The target is adenylate kinase from Prochlorococcus marinus.

Target sequence: MKQRLLFLGPPGAGKGTQAERLCAAHELMHLSTGDLLRTEVGAKTPLGQEAAAVMNRGELVSDELVLAIVENQLKNQNGGWLLDGFPRTLIQAKALEPLLEELKQPIEAVVLLELNDAVLIERLISRGRSDDNESVIRNRLEVYREKTAPLIDHYRQQGLLQTVEAHGSIESIAISIEKSLC

Starting minibinder: QSFEEMYYSNLPEVQAAWYHGFITLEDVKEGKKSRKKAIRIIKALIRALEELRKEVKDLEMAHDTDKLIREYEKALKELQ

The predicted pose of the binder on its target:
């Protein structure tokens, strides 16, 4: 099975559930940006202290700092991994890829979890805050689609993209994901 | 203005709320902060996140904000 993965997909498609399941089943390191920051800040590493100082000033943690944290995690391990939640944009992907090439750990597959908009909107309304309505959710989904399209096209052009239908049971979707990675 | 710049305009405030909540909860675990004070701070962070969420235009940013609110709501139940 391919061992260096990126998961893409809109909120509501079950991406987090499937990522956790796959990482547990195949002993992949689950690399989420929030968990990486939490680990570095909690351990008070030099990069964690820098991130903490930036956030304490009310400033944005830069993509460069996030990439430095990712590099530290990857250079100290030999197993497979799954990136979740970063990159989210083409700019971020183009910044990440030279780093992975330098580490000799390029992405082997990009799994895109897809679900039609009508099903996504229904799930997001039921899971959303009380002031979420269909109109608000449709607008946010359109923005997501516009943001993500060039990122998806980027990985499709590299021959890395594996599109998985995210309709069905958690188990059936997990089987489809594992098939796409063989 | 780049597309990414437009949709990340609220990111610093969400990161700050994450940081302050993380430190608050760590301080309780280490005995550096009372549970009563932590409850007050976490409630204030939830209110701030709920207001920020109203202006978020990106689905992933809205999801991140909602996830953080749910995390803090769970933390309140455990502190109370």
């Amino acid at each position: 099975m391919k061992q260096r993965l990126l998961f893409l997909g809109p909120p509501g498609a079950g991406k987090g559930t499937q990522a956790e399941r796959l990482c547990a089943a195949h002993e992949l390191m689950h690399l989420s940006t929030g968990d990486l920051l939490r680990t570095e800040v909690g351990a008070k590493t030099p990069l964690g202290q820098e991130a903490a100082a930036v956030m304490n000033r009310g400033e944005l943690v830069s993509d460069e700092l996030v990439l430095a944290i990712v590099e530290n995690q990857l250079k100290n391990q030999n197993g497979g991994w799954l990136l979740d939640g970063f990159p989210r944009t083409l700019i971020q992907a183009k910044a990440l890829e030279p780093l992975l090439e330098e580490l000799k750990q390029p992405i082997e597959a990009v799994v895109l979890l897809e679900l039609n908009d009508a099903v996504l909107i229904e799930r997001l309304i039921s899971r959303g805050r009380s002031d979420d309505n269909e109109s608000v959710i449709r607008n946010r989904l359109e923005v997501y689609r516009e943001k993500t399209a060039p990122l998806i096209d980027h990985y499709r052009q590299q021959g890395l993209l594996q599109t998985v239908e995210a309709h069905g049971s958690i188990e059936s979707i997990a089987i489809s994901i594992e098939k796409s990675l063989c | 203005q780049s597309f990414e710049e437009m949709y990340y305009s609220n990111l610093p405030e969400v990161q700050a709320a994450w940081y302050h909540g993380f430190i608050t909860l760590e301080d309780v675990k280490e005995g550096k902060k009372s549970r009563k004070k932590a409850i007050r701070i976490i409630k204030a962070l939830i209110r701030a996140l709920e207001e920020l969420r109203k202006e978020v235009k990106d689905l992933e940013m809205a999801h991140d904000t909602d996830k953080l609110i749910r995390e803090y709501e769970k933390a309140l139940k455990e502190l109370q």

All structures here are computed, and the effect of each swap is inferred from the predicted interface rather than measured.

## Trial 1: Position 18

We begin with Trp18→Phe, in the binder's first helix, where the tryptophan rests against the target's Leu37, Arg38 and Met55. The variant comes out behind in the prediction, so the starting design remains our baseline, the best so far.

The smaller ring keeps Arg38 and Met55 but loses Leu37, and the binder's Glu71 gives up its salt bridge to Arg38. In this sequence context, those losses may explain the drop.

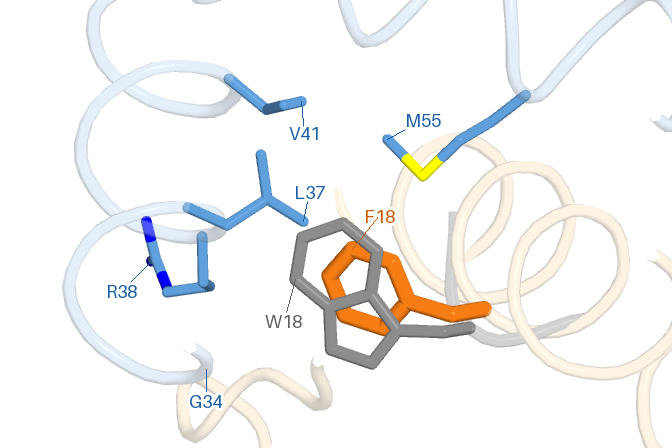
Trp18→Phe, with the old side chain gray, the new one orange, and target residues including Leu37, Arg38 and Met55 blue. These views use one predicted model apiece and draw its polar contacts as dashes; the text follows the consensus of the predictions, so the two can differ.

## Trial 2: Positions 19 and 66

Next is Tyr19→Pro + Asp66→Val. The tyrosine lies against the target's Ala52, Met55 and Asn56, while the aspartate, in helix 3, sits near the like-charged target Asp132. The predicted loss is large.

The binder cannot be placed reliably, so we have no new contacts to read. Proline probably disrupts helix 1, though we cannot separate the swaps.

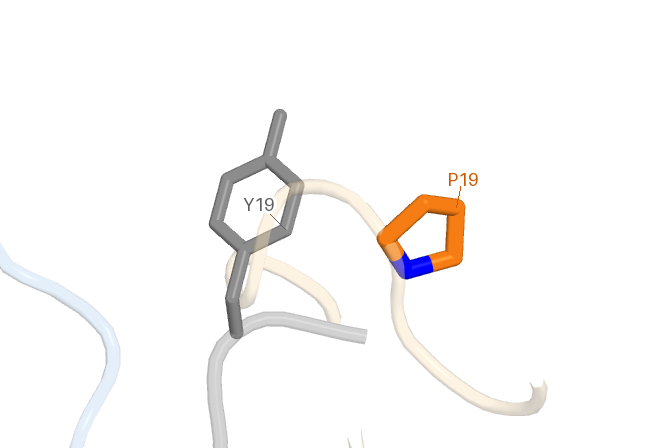
Tyr19→Pro, with the old binder overlaid on the new pose and no target residue near enough to draw.

## Trial 3: Position 69

Ile69→Gln changes a helix 3 residue that only grazes the target's Arg129. The prediction is essentially unchanged, and we keep isoleucine.

Glutamine hydrogen-bonds to Arg129, but the binder's Glu50 loses its salt bridge to that same arginine. One polar contact may simply replace another.

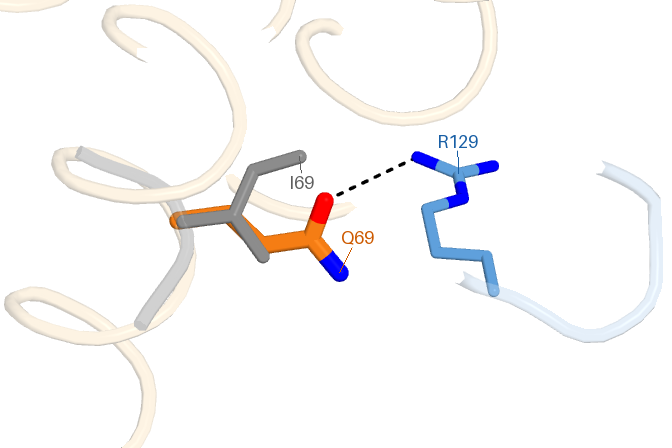
Ile69→Gln beside the target's Arg129.

## Trial 4: Position 20

Now take His20→Gln, in helix 1, where the histidine brushes the target's Asn56. This comes out about level, and the baseline stands.

Glutamine makes a hydrogen bond to Asn56. Such a bond may add little when both partners could bond to water instead.

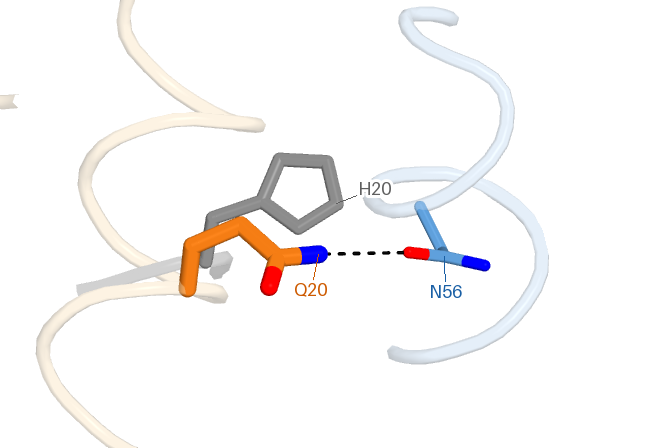
His20→Gln beside the target's Asn56.

## Trial 5: Positions 8 and 47

In Tyr8→Phe + Arg47→Lys, the helix 1 tyrosine starts in faint contact with the target's Arg88, Gln92 and Lys147, and the helix 2 arginine has no consistent target partner. The modelled interface probably deteriorates, and neither swap is kept.

The binder shifts, bringing its Phe8 against the target's Leu37. The new placement may fit less well, but either swap could be responsible.

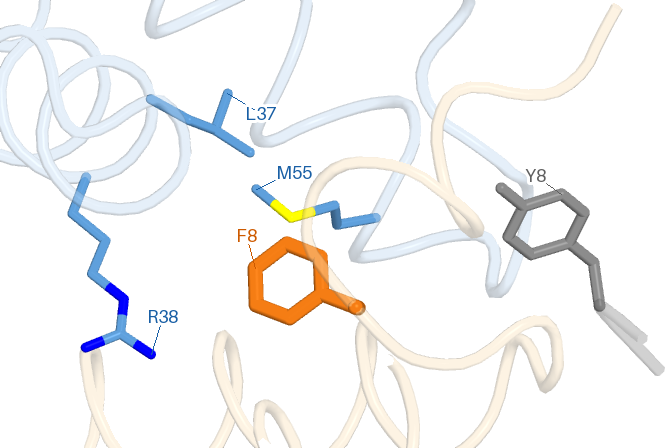
Tyr8→Phe with the target's Leu37, Arg38 and Met55, the old binder overlaid on the new pose.

## Trial 6: Position 59

Leu59→Val shortens a helix 3 side chain nestled among the target's Pro11, Leu124, Arg140, Leu141 and Tyr144. It probably comes out behind in the prediction, so leucine stays.

Valine keeps those neighbours and adds a backbone hydrogen bond to Arg140, while the binder's Val56 loses its own. Valine's weaker preference for helices could matter, but the contacts give no clear answer.

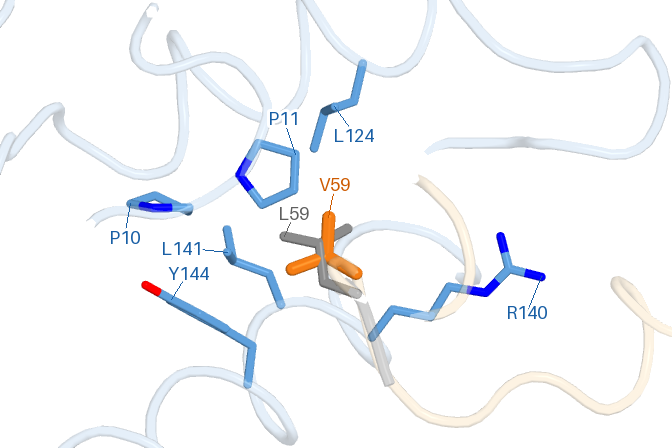
Leu59→Val among the target's Pro11, Leu124, Arg140, Leu141 and Tyr144.

## Trial 7: Positions 53 and 57

Consider Arg53→Tyr + Lys57→Ile. The arginine, in helix 2, forms salt bridges with the target's Asp131 and Asp132, but also lies close to its positive Arg129 and Arg140. The lysine, in a loop, skims the target's Arg140 and Val143. The pair is predicted to stabilize the complex, and both swaps enter the baseline.

Tyr53 lies against Arg129, Asp132 and Arg140, hydrogen-bonding to the latter two, and the binder's Asp66 gains a salt bridge to Arg129. Ile57 makes little contact. Tyrosine plausibly relieves repulsion while still satisfying polar partners, although its effect is not isolated.

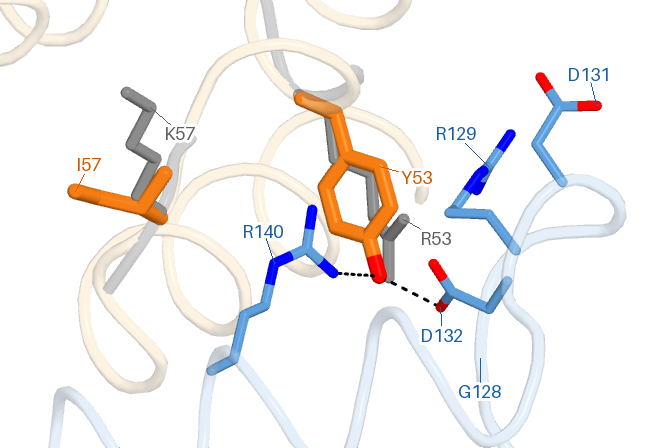
Arg53→Tyr + Lys57→Ile with the target's Arg129, Asp131, Asp132 and Arg140.

## Trial 8: Positions 50 and 53

Glu50→Trp + Tyr53→Trp replaces that tyrosine, along with a helix 2 glutamate paired with the target's Arg129. The variant falls far behind in the prediction and is dropped.

No dependable pose emerges. Two bulky rings a helical turn apart may crowd this polar patch, and neither can form a salt bridge.

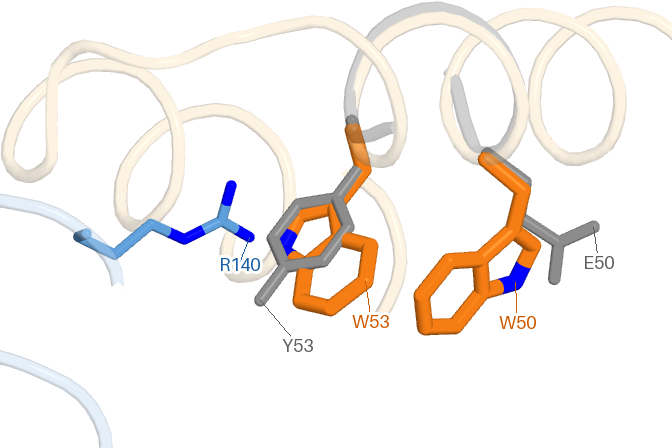
Glu50→Trp + Tyr53→Trp with the target's Arg140, the old binder overlaid on the new pose.

## Trial 9: Positions 15, 16 and 64

Here we have Gln15→Val + Ala16→Val + Asp64→Thr. In helix 1, the glutamine touches the target's Met55 and Val61, hydrogen-bonding to Val61's backbone, and the alanine grazes target Met55 and Gly58. The aspartate, in helix 3, pairs with target Arg88. The modelled interface deteriorates sharply, so the baseline holds.

The valines find contacts with the target's Met55, Gly58 and Leu60, but the hydrogen bond and salt bridge are gone. Nonpolar contact apparently cannot replace them.

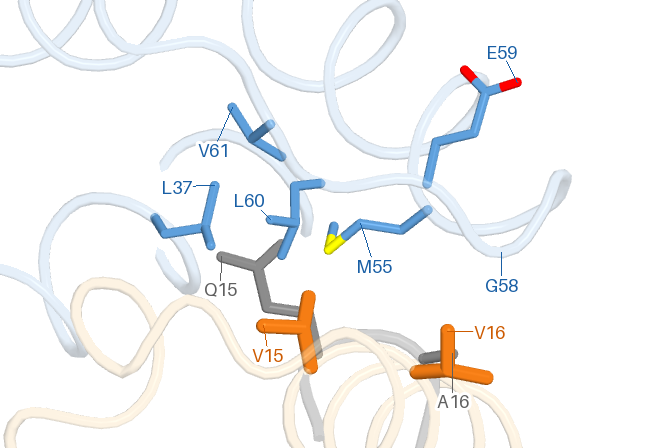
Gln15→Val + Ala16→Val near the target's Met55, Gly58, Leu60 and Val61.

## Trial 10: Positions 22, 57 and 61

Next comes Phe22→Tyr + Ile57→Lys + Met61→Thr. The helix 1 phenylalanine covers the target's Val41 and Gly42. The isoleucine only skims target Arg140 and Val143, as the helix 3 methionine does target Arg88. The prediction hardly moves, and none is adopted.

Tyr22 retains Val41, Lys57 stays peripheral, and Thr61 has no steady partner. These changes may each be mild, or they may cancel.

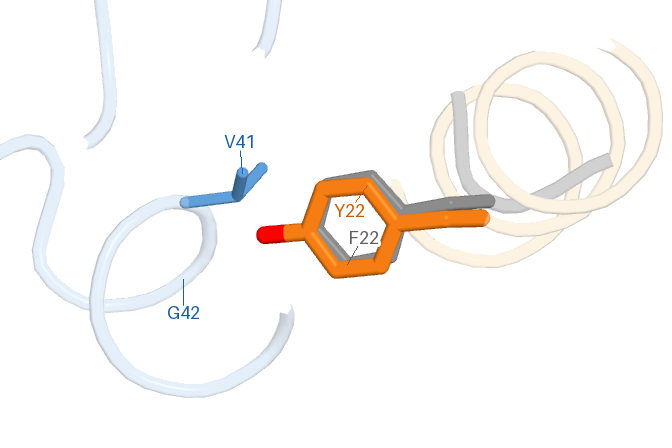
Phe22→Tyr beside the target's Val41 and Gly42.

## Trial 11: Position 63

What about His63→Ile, in helix 3, where the histidine sits against the target's Pro11? It is predicted to destabilize the complex greatly, so histidine stays.

Isoleucine keeps Pro11 and also reaches target Arg127, yet helix 1 contacts rearrange, with the binder's Tyr7 leaving the target's Val143 and Lys147. The local contacts do not explain the loss; perhaps the flat ring helps seat the whole binder.

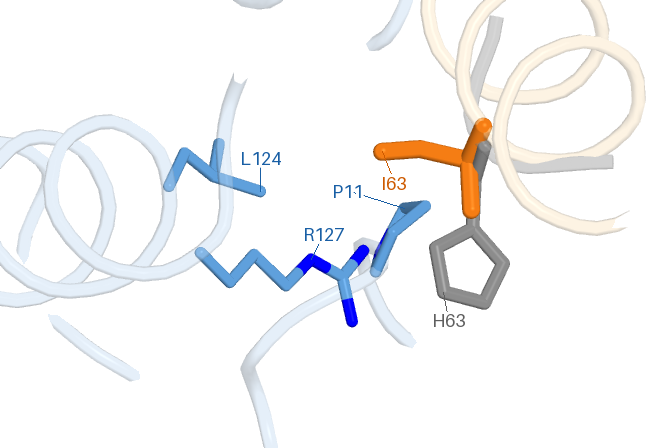
His63→Ile with the target's Pro11, Leu124 and Arg127.

## Trial 12: Positions 12, 16 and 18

Pro12→Ala + Ala16→Ser + Trp18→Phe all fall in helix 1. On the target, the proline meets Glu59 and Leu60, the alanine brushes Met55 and Gly58, and the tryptophan now touches Arg38, Val41 and Met55. The modelled interface improves, and all three carry forward.

Ala12 and Ser16 make only light contact, while Phe18 fits against the target's Leu37, Arg38 and Met55. Recall that phenylalanine alone came out behind, so context seems to matter. Removing proline may let the helix settle and seat the smaller ring.

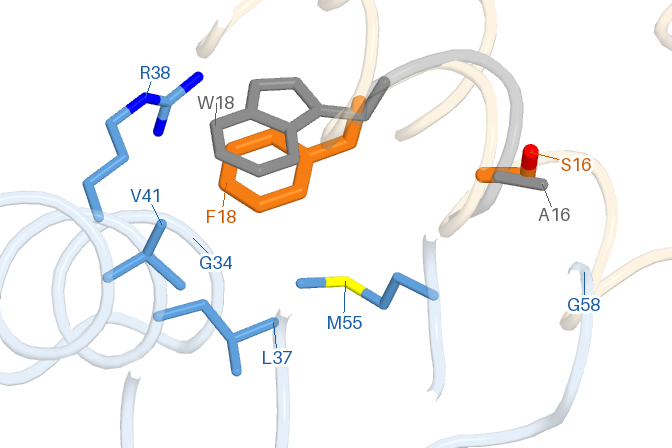
Ala16→Ser + Trp18→Phe near the target's Leu37, Arg38, Met55 and Gly58.

## Trial 13: Positions 15, 19 and 30

Staying in helix 1, we try Gln15→Ile + Tyr19→Leu + Glu30→Asp. On the target, the glutamine bonds to Val61's backbone, the tyrosine spans Ala52, Met55 and Asn56, and the glutamate just reaches Lys44. The result is a predicted loss, leaving the baseline unchanged.

Ile15 touches Val61 without the hydrogen bond, and Leu19 meets target Ala51 and Met55. Losing the bond and the broad ring may both contribute.

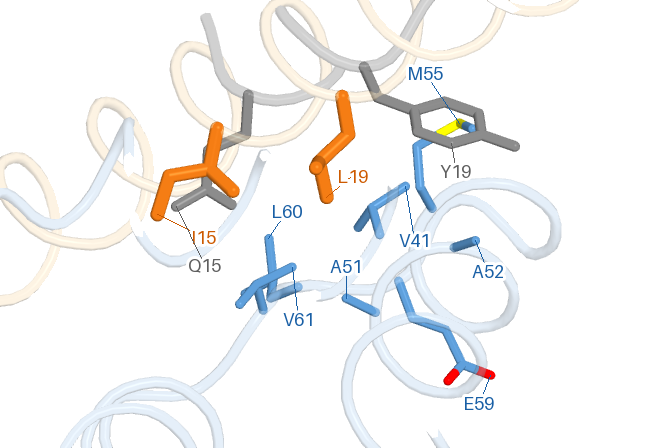
Gln15→Ile + Tyr19→Leu with the target's Ala51, Ala52, Met55 and Val61.

## Trial 14: Position 57

Ile57→Glu puts a charge in the loop, where the isoleucine now rests on the target's Val143. It comes out slightly ahead in the prediction and becomes the baseline.

Glutamate only grazes target Arg140, with no salt bridge. A loose electrostatic attraction might help, as might new contacts from the binder's Ala12 and Phe18 to the target's Leu60 and Gly34, respectively.

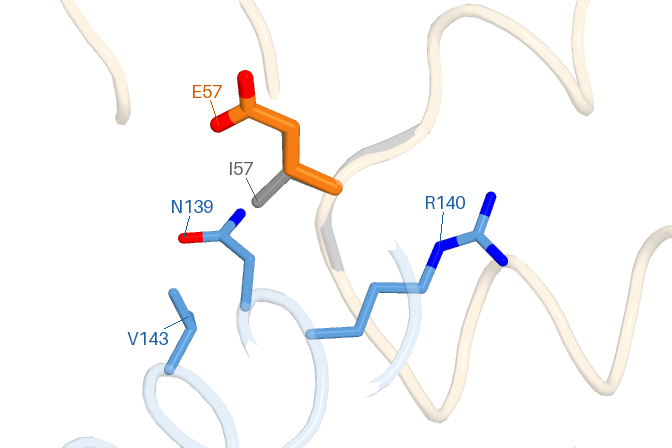
Ile57→Glu near the target's Asn139, Arg140 and Val143.

## Trial 15: Positions 22, 53 and 60

Now we test Phe22→Trp + Tyr53→Trp + Glu60→Tyr. On the target, the phenylalanine covers Arg38, Val41 and Gly42, the tyrosine bonds to Asp132 and Arg140, and the helix 3 glutamate bridges Arg88 and Lys147. A large predicted loss follows, and we keep none.

Trp22 loses Arg38, and Trp53 lacks the side-chain hydrogen bonds. Tyr60 bonds to the backbone of target Gly9 but forfeits both salt bridges. The missing polar contacts are a likely cause.

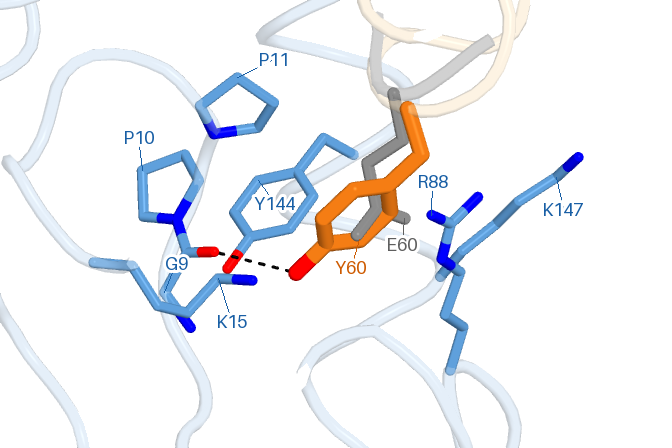
Glu60→Tyr among the target's Gly9, Pro11, Arg88, Tyr144 and Lys147.

## Trial 16: Positions 19, 53 and 63

Tyr19→Ile + Tyr53→Gln + His63→Val replaces a ring in each helix. On the target, the first touches Ala52, Met55 and Asn56, the second Arg129, Asp132 and Arg140, and the third Pro11. The prediction puts this variant far behind the baseline.

Ile19 and Val63 keep the old partners, but Gln53 retains only Arg129. That points toward position 53, without clearing the other swaps.

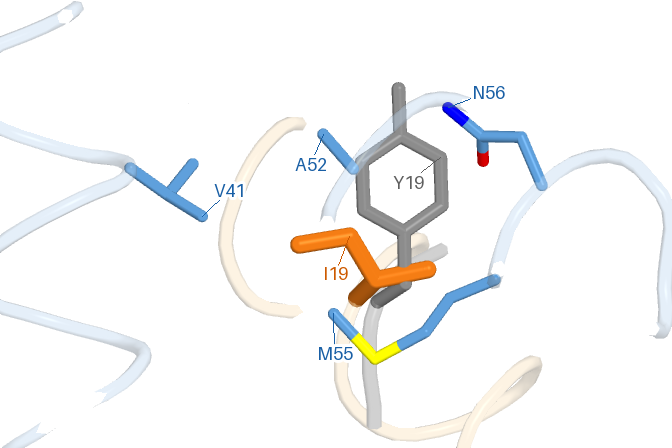
Tyr19→Ile with the target's Val41, Ala52, Met55 and Asn56.

## What the predictions favor

The best design comes from trial 14 and is far ahead of the start in the prediction. It carries Pro12→Ala + Ala16→Ser + Trp18→Phe + Arg53→Tyr + Lys57→Glu.

Final sequence: QSFEEMYYSNLAEVQSAFYHGFITLEDVKEGKKSRKKAIRIIKALIRALEELYKEVEDLEMAHDTDKLIREYEKALKELQ

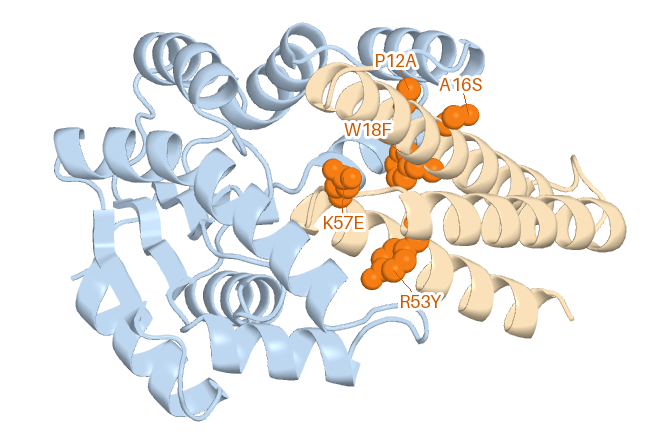
The final complex, with the target pale blue, the binder pale orange, and side chains that differ from the start as orange spheres.

Along binder helix 1, the predictions favor aromatic rings at 18, 19 and 22, covering the target around Leu37, Val41 and Met55, with Gln15 bonding to the backbone of target Val61. Phe18 is favored in the company of Ala12 and Ser16.

In binder helix 2, they favor Tyr53, which both packs and hydrogen-bonds between the target's Asp132 and Arg140. Glutamate has a slight edge over isoleucine at loop position 57. In helix 3, they favor Leu59 and His63 against the target's Pro11, and acids at 60 and 64 facing its Arg88, with Glu60 also reaching target Lys147.

They argue against proline in helix 1, tryptophan at 53, and trading polar anchors for hydrophobic bulk, although those lessons rest on combined swaps. An extra hydrogen bond from binder position 20 or 69 brings no predicted gain by itself.